User: The target is invasion associated locus B (IalB) protein from Rhodobacterales, possibly just one domain of it: MKHLVIGLVWVALSGNWAEAQVSEWGTSGDWHVRIDAAVGNGCYIEKDFESGIRLAFGYLPDLEGGFISAFSADWLERPLDETGNVKFFTSEEKFAGEVEMMVRDGMPGGRAFFNNPAFALEIAKRRSLRVLGPEGGEFEVDLTGSARAIAEMERCQAAQG

The starting binder is a nanobody, numbered sequentially rather than by an antibody scheme: QVQLQESGGGLVQAGGSLRLSCAASERTFKISIMGWFRQAPGREREFLAQIFWNDDDTYYAESVKDRTTISRDNAKNTVYLEMNNLNADDTGIYFCAALPVGRIAGPGDFDYWGQGTQVTVSS

What is the site like?

Expert: It consists mainly of target strands spanning Thr83 to Phe89, Lys94 to Glu98 and Ala112 to Phe114, with Asn115 and helical Phe119 nearby. Every structure and outcome here is computed, and none is measured.

User: The first step is Y59R/R103T/P107V, in the nanobody's CDR2 and CDR3. The start has no reliable pose, so its contacts are unknown. Gain, loss or neutral?

Expert: A predicted loss. The variant also lacks a reliable pose, so contacts cannot explain it.

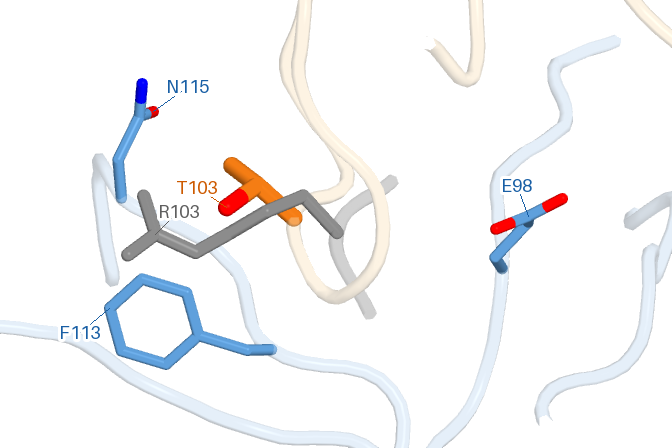
R103T near target Glu98, Phe113 and Asn115, with old side chains gray, new ones orange and target residues blue. Here and below, any dashes link polar atoms that lie close in one sampled model; the text counts only contacts that most of the models share.

User: Would skipping R103K alone mean missing a better binder?

Expert: No, predicted binding is about the same. The charge is conserved and the pose stays uncertain. The start remains the current lead.

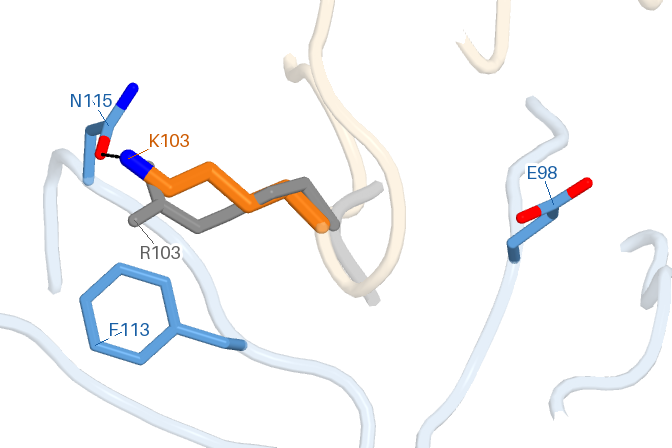
R103K near target Glu98, Phe113 and Asn115.

User: Is I33L/G102Y, in CDR1 and CDR3, worth adopting?

Expert: Yes, predicted binding improves, making this the current lead. A pose emerges, with Tyr102 grazing target Glu98 and Phe113 and Leu33 making no lasting contact. Such sparse contacts hardly explain the gain.

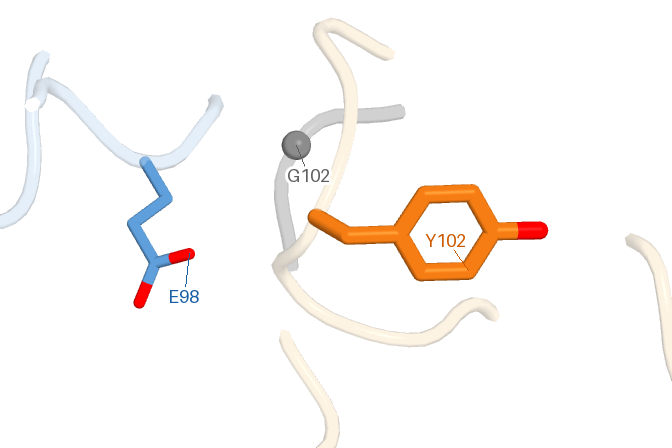
G102Y near target Glu98, with the old binder overlaid on the new pose.

User: In CDR3, Val101 rests against target Glu98, and Gly106 brushes target Lys94 and Phe95. Is binding better with V101Y/G106V?

Expert: No, it is predicted to be far worse, with no dependable pose. Either larger side chain might crowd the target strand.

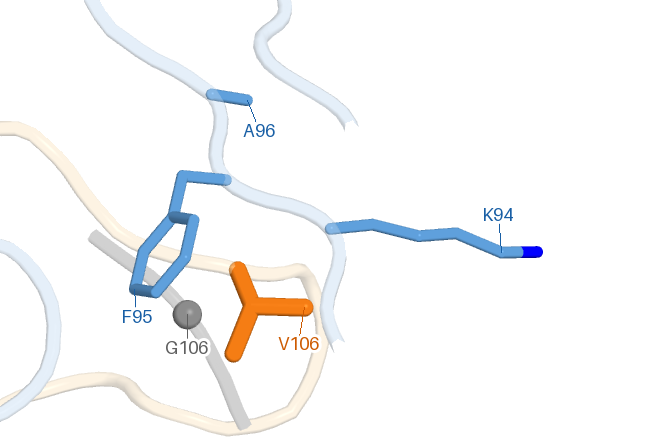
G106V near target Lys94, Phe95 and Ala96.

User: Next is F52Y/I104P. CDR2's Phe52 lies against target Lys94 and Ala96. Ile104 nestles among target Phe88, Phe95, Ala112, Phe113, Phe114 and Phe119, with a backbone hydrogen bond to Phe113. Stronger or weaker?

Expert: Much weaker in the prediction, and the pose is lost. Proline lacks a backbone NH and restricts the loop, making it the likelier culprit, though the pair changes together.

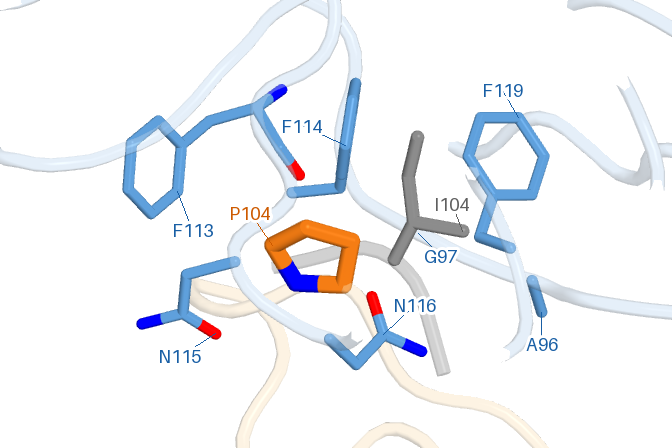
I104P overlaid on the earlier pose, near target Ala96, Gly97, Phe113 to Asn116 and Phe119.

User: Asn54 touches target Asn85, and Asp109 hydrogen-bonds to target Asn116. What's the effect of N54D/D109S?

Expert: Strongly negative, as modelled, leaving no clear pose. Shortening Asp109 may break its bond, or the new charge at 54 may be unwelcome.

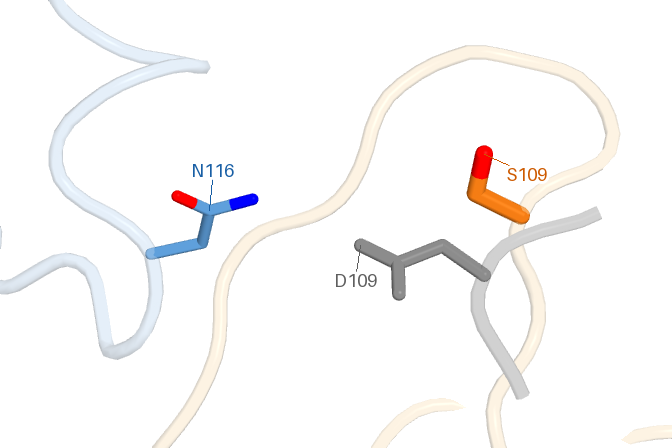
D109S near target Asn116.

User: CDR1's Ser32 has no stable contact, Tyr102 grazes target Glu98 and Phe113, and Pro107 grazes target Glu93 and Lys94. How would you label S32R/Y102G/P107F?

Expert: A predicted gain, and now the current lead. Arg32 forms a salt bridge with target Glu98 and hydrogen-bonds to target Thr83 and Asn85. The restored Gly102 bonds to Glu98 through its backbone. Phe107 packs against target Lys94 and Phe95 and pairs backbones with Lys94, plausibly helped by the NH that proline lacked. Any of the three could contribute.

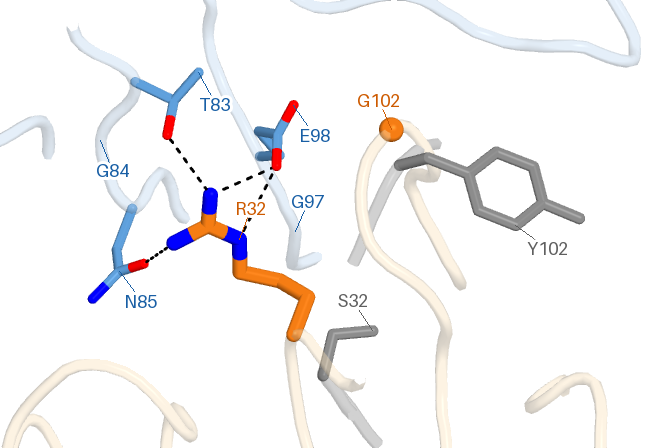
S32R and Y102G near target Thr83, Gly84, Asn85, Gly97 and Glu98.

User: Ile104 now contacts target Phe95, Ala96, Gly97, Ala112 and Phe114, while Ala105 pairs backbones with Ala96. Would dropping I104F/A105S cost me a better binder?

Expert: No, predicted binding falls sharply and the pose becomes unreliable. Phenylalanine may be too bulky for this hydrophobic patch, though serine could share the blame.

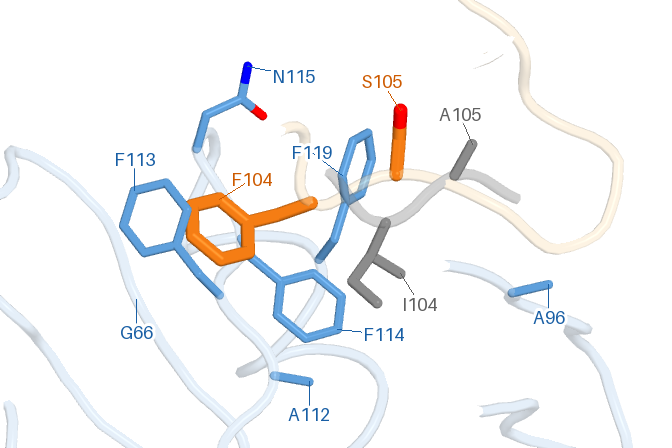
I104F and A105S overlaid on the earlier pose, near target Gly66, Ala96, Ala112 to Asn115 and Phe119.

User: Is I104V, at that same patch, worth adopting?

Expert: Yes, predicted binding improves greatly, and it becomes the current lead. Val104 regains contact with target Phe88 and the backbone bond to target Phe113, while neighboring Arg103 settles against Phe113. One less carbon probably lets the loop sit closer while staying hydrophobic.

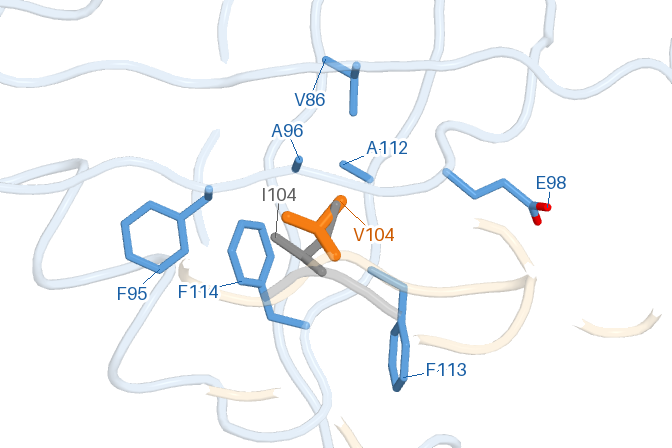
I104V near target Val86, Phe95, Ala96, Glu98 and Ala112 to Phe114.

User: Phe52 now lies against target Asn85, Lys87 and Gly97, and Gly108 has no stable contact. Does F52Y/G108N bind better?

Expert: Yes, by prediction, so it is the current lead. Tyr52 hydrogen-bonds to the backbone of target Val86 and Gly97, and the nanobody's Asp57 gains a bond to target Asn85. Asn108 makes no lasting contact, so the hydroxyl is the likelier cause. That also points toward proline in the earlier F52Y/I104P loss.

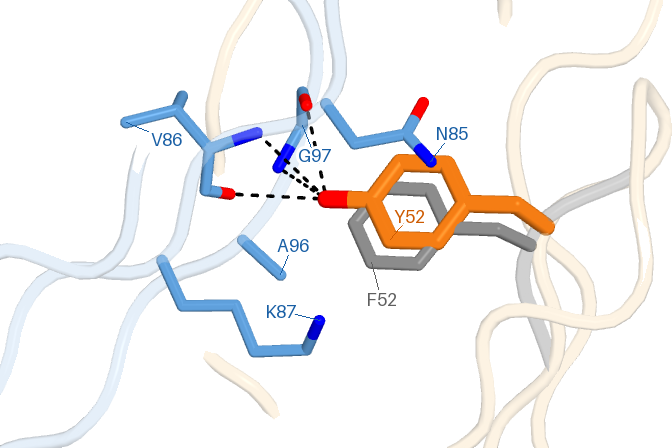
F52Y near target Asn85, Val86, Lys87, Ala96 and Gly97.

User: Arg32 holds target Thr83, Gly84, Asn85 and Glu98, Tyr52 has those backbone bonds, and Phe107 covers target Lys94 to Ala96. Is R32S/Y52H/F107Y stronger or weaker?

Expert: Far weaker, as computed, without a trustworthy pose. Serine cannot form the salt bridge, and histidine probably falls short of tyrosine's partners. Tyr107's own effect is unclear.

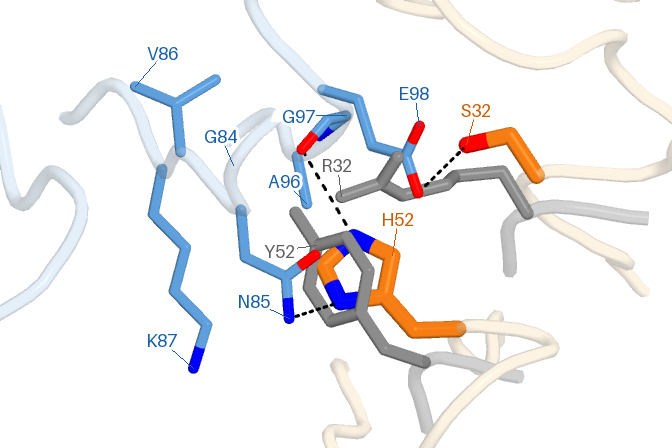
Y52H and R32S near target Gly84 to Lys87 and Ala96 to Glu98.

User: R32Q/Y52S/V104S changes two of those residues, plus the valine in the hydrophobic patch. What's the effect?

Expert: Strongly negative in the prediction, with no settled pose. Losing a charge and a ring while putting a hydroxyl among phenylalanines probably undermines several anchors at once.

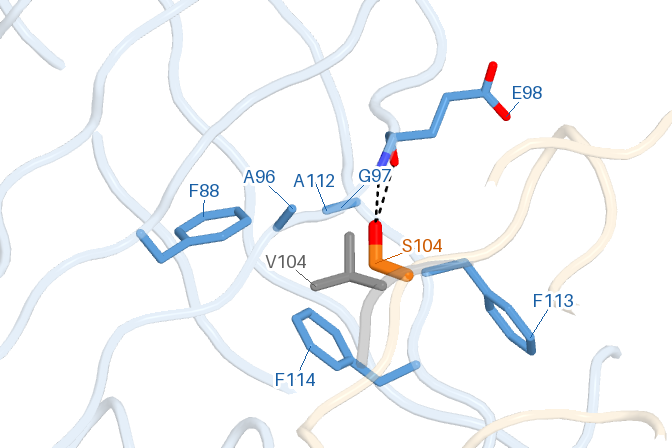
V104S near target Phe88, Ala96 to Glu98 and Ala112 to Phe114.

User: CDR2's Gln50 skims target Lys87 and Ala96, Asn54 now has no stable contact, and CDR3's Leu99 skims target Ala96 and Gly97. Is Q50L/N54Q/L99Y a gain, a loss or neutral?

Expert: A predicted loss. All three new side chains make only glancing contact, while Arg32 loses its hydrogen bonds to target Thr83, Gly84 and Asn85. The cost may therefore be indirect.

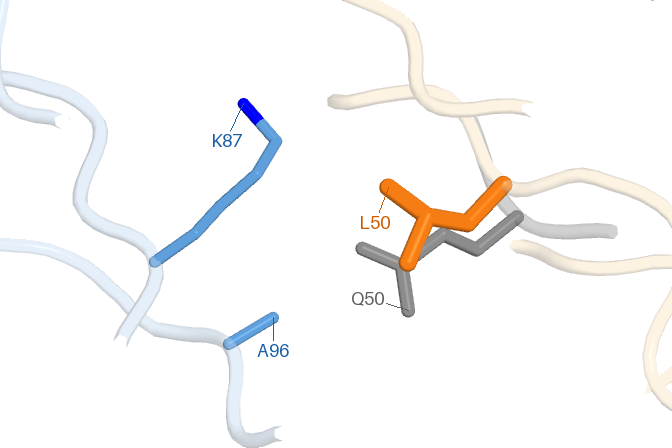
Q50L near target Lys87 and Ala96.

User: Would I miss a better binder by leaving out N54S, at that non-contacting position?

Expert: No, predicted binding barely changes. Ser54 also makes no lasting contact, which likely explains the tolerance. The current lead keeps Asn54.

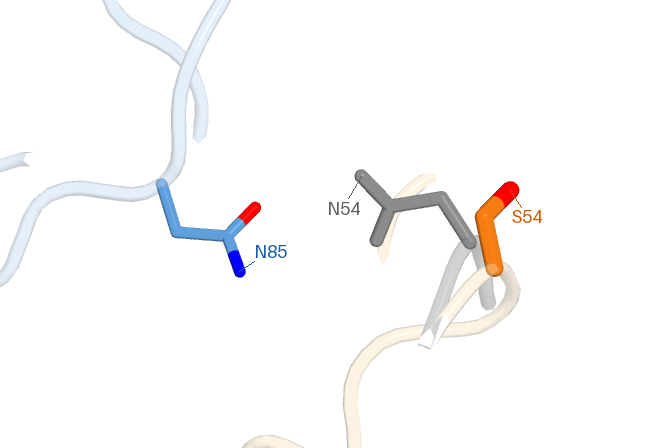
N54S near target Asn85.

User: Arg32 has its salt bridge and hydrogen bonds, and Leu33 rests on target Ala96. Is R32F/L33F worth adopting?

Expert: No, predicted binding declines steeply and no clear pose remains. Phenylalanine cannot replace arginine's polar bonds, and a ring at 33 may add crowding.

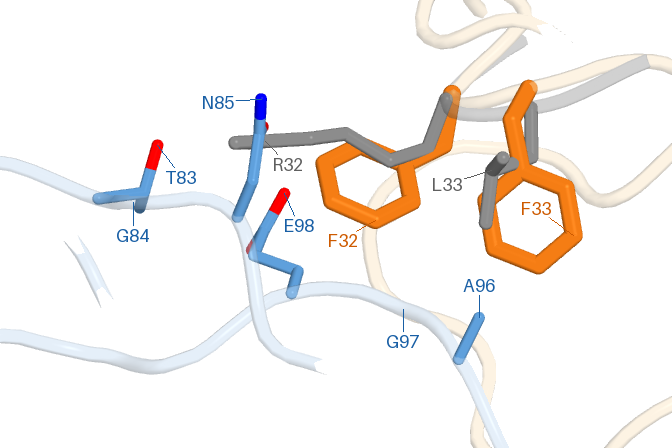
R32F and L33F overlaid on the earlier pose, near target Thr83 to Asn85 and Ala96 to Glu98.

User: Tyr52 bonds to target Val86 and Gly97, and Ala105 pairs backbones with target Ala96. Is binding better with Y52F/A105V?

Expert: No, it is predicted to be worse. Val105 keeps the pairing, and Phe52 still packs against target Asn85 and Gly97, but its hydrogen bonds are gone, as is Arg32's to target Gly84. This again suggests the hydroxyl matters, though valine may contribute.

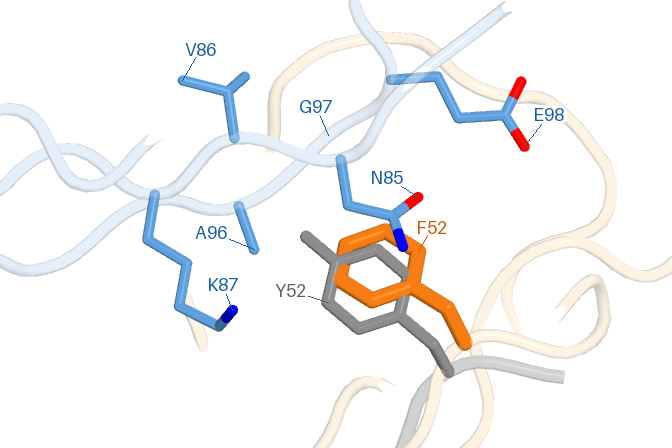
Y52F near target Asn85 to Lys87 and Ala96 to Glu98.

User: Which design is best overall, and what does this target want?

Expert: The best carries S32R/I33L/F52Y/I104V/P107F/G108N, with a confidently modelled interface and far better predicted binding than the start: QVQLQESGGGLVQAGGSLRLSCAASERTFKIRLMGWFRQAPGREREFLAQIYWNDDDTYYAESVKDRTTISRDNAKNTVYLEMNNLNADDTGIYFCAALPVGRVAGFNDFDYWGQGTQVTVSS

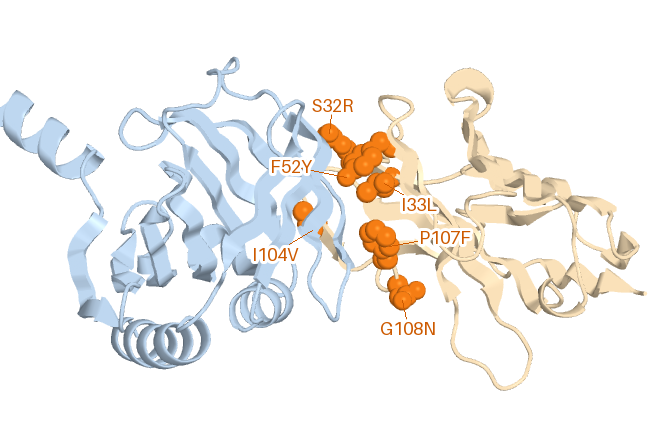
The final complex, with the target pale blue, the binder pale orange and side chains that differ from the start as orange spheres.

The predictions favor a CDR3 that pairs its backbone with target Lys94, Ala96, Glu98 and Phe113 through nanobody positions 107, 105, 103 and 104. The clearest preference is a small hydrophobic valine at 104, among target Phe88, Phe95 and Phe114.

They also favor arginine at 32 for target Glu98, tyrosine at 52 for the target backbone, and phenylalanine at 107 over target Lys94 and Phe95, although each arrives with other substitutions. In support, the nanobody's Leu33 covers target Ala96, Asp55 and Asp57 bond to target Asn85, Asp57 forms a salt bridge with target Lys87, and Tyr59 packs against target Lys87 and Phe89.

On the evidence of combined substitutions, the predictions argue against proline, an aromatic ring or a polar side chain at 104, removing the charge at 32, and losing the tyrosine at 52.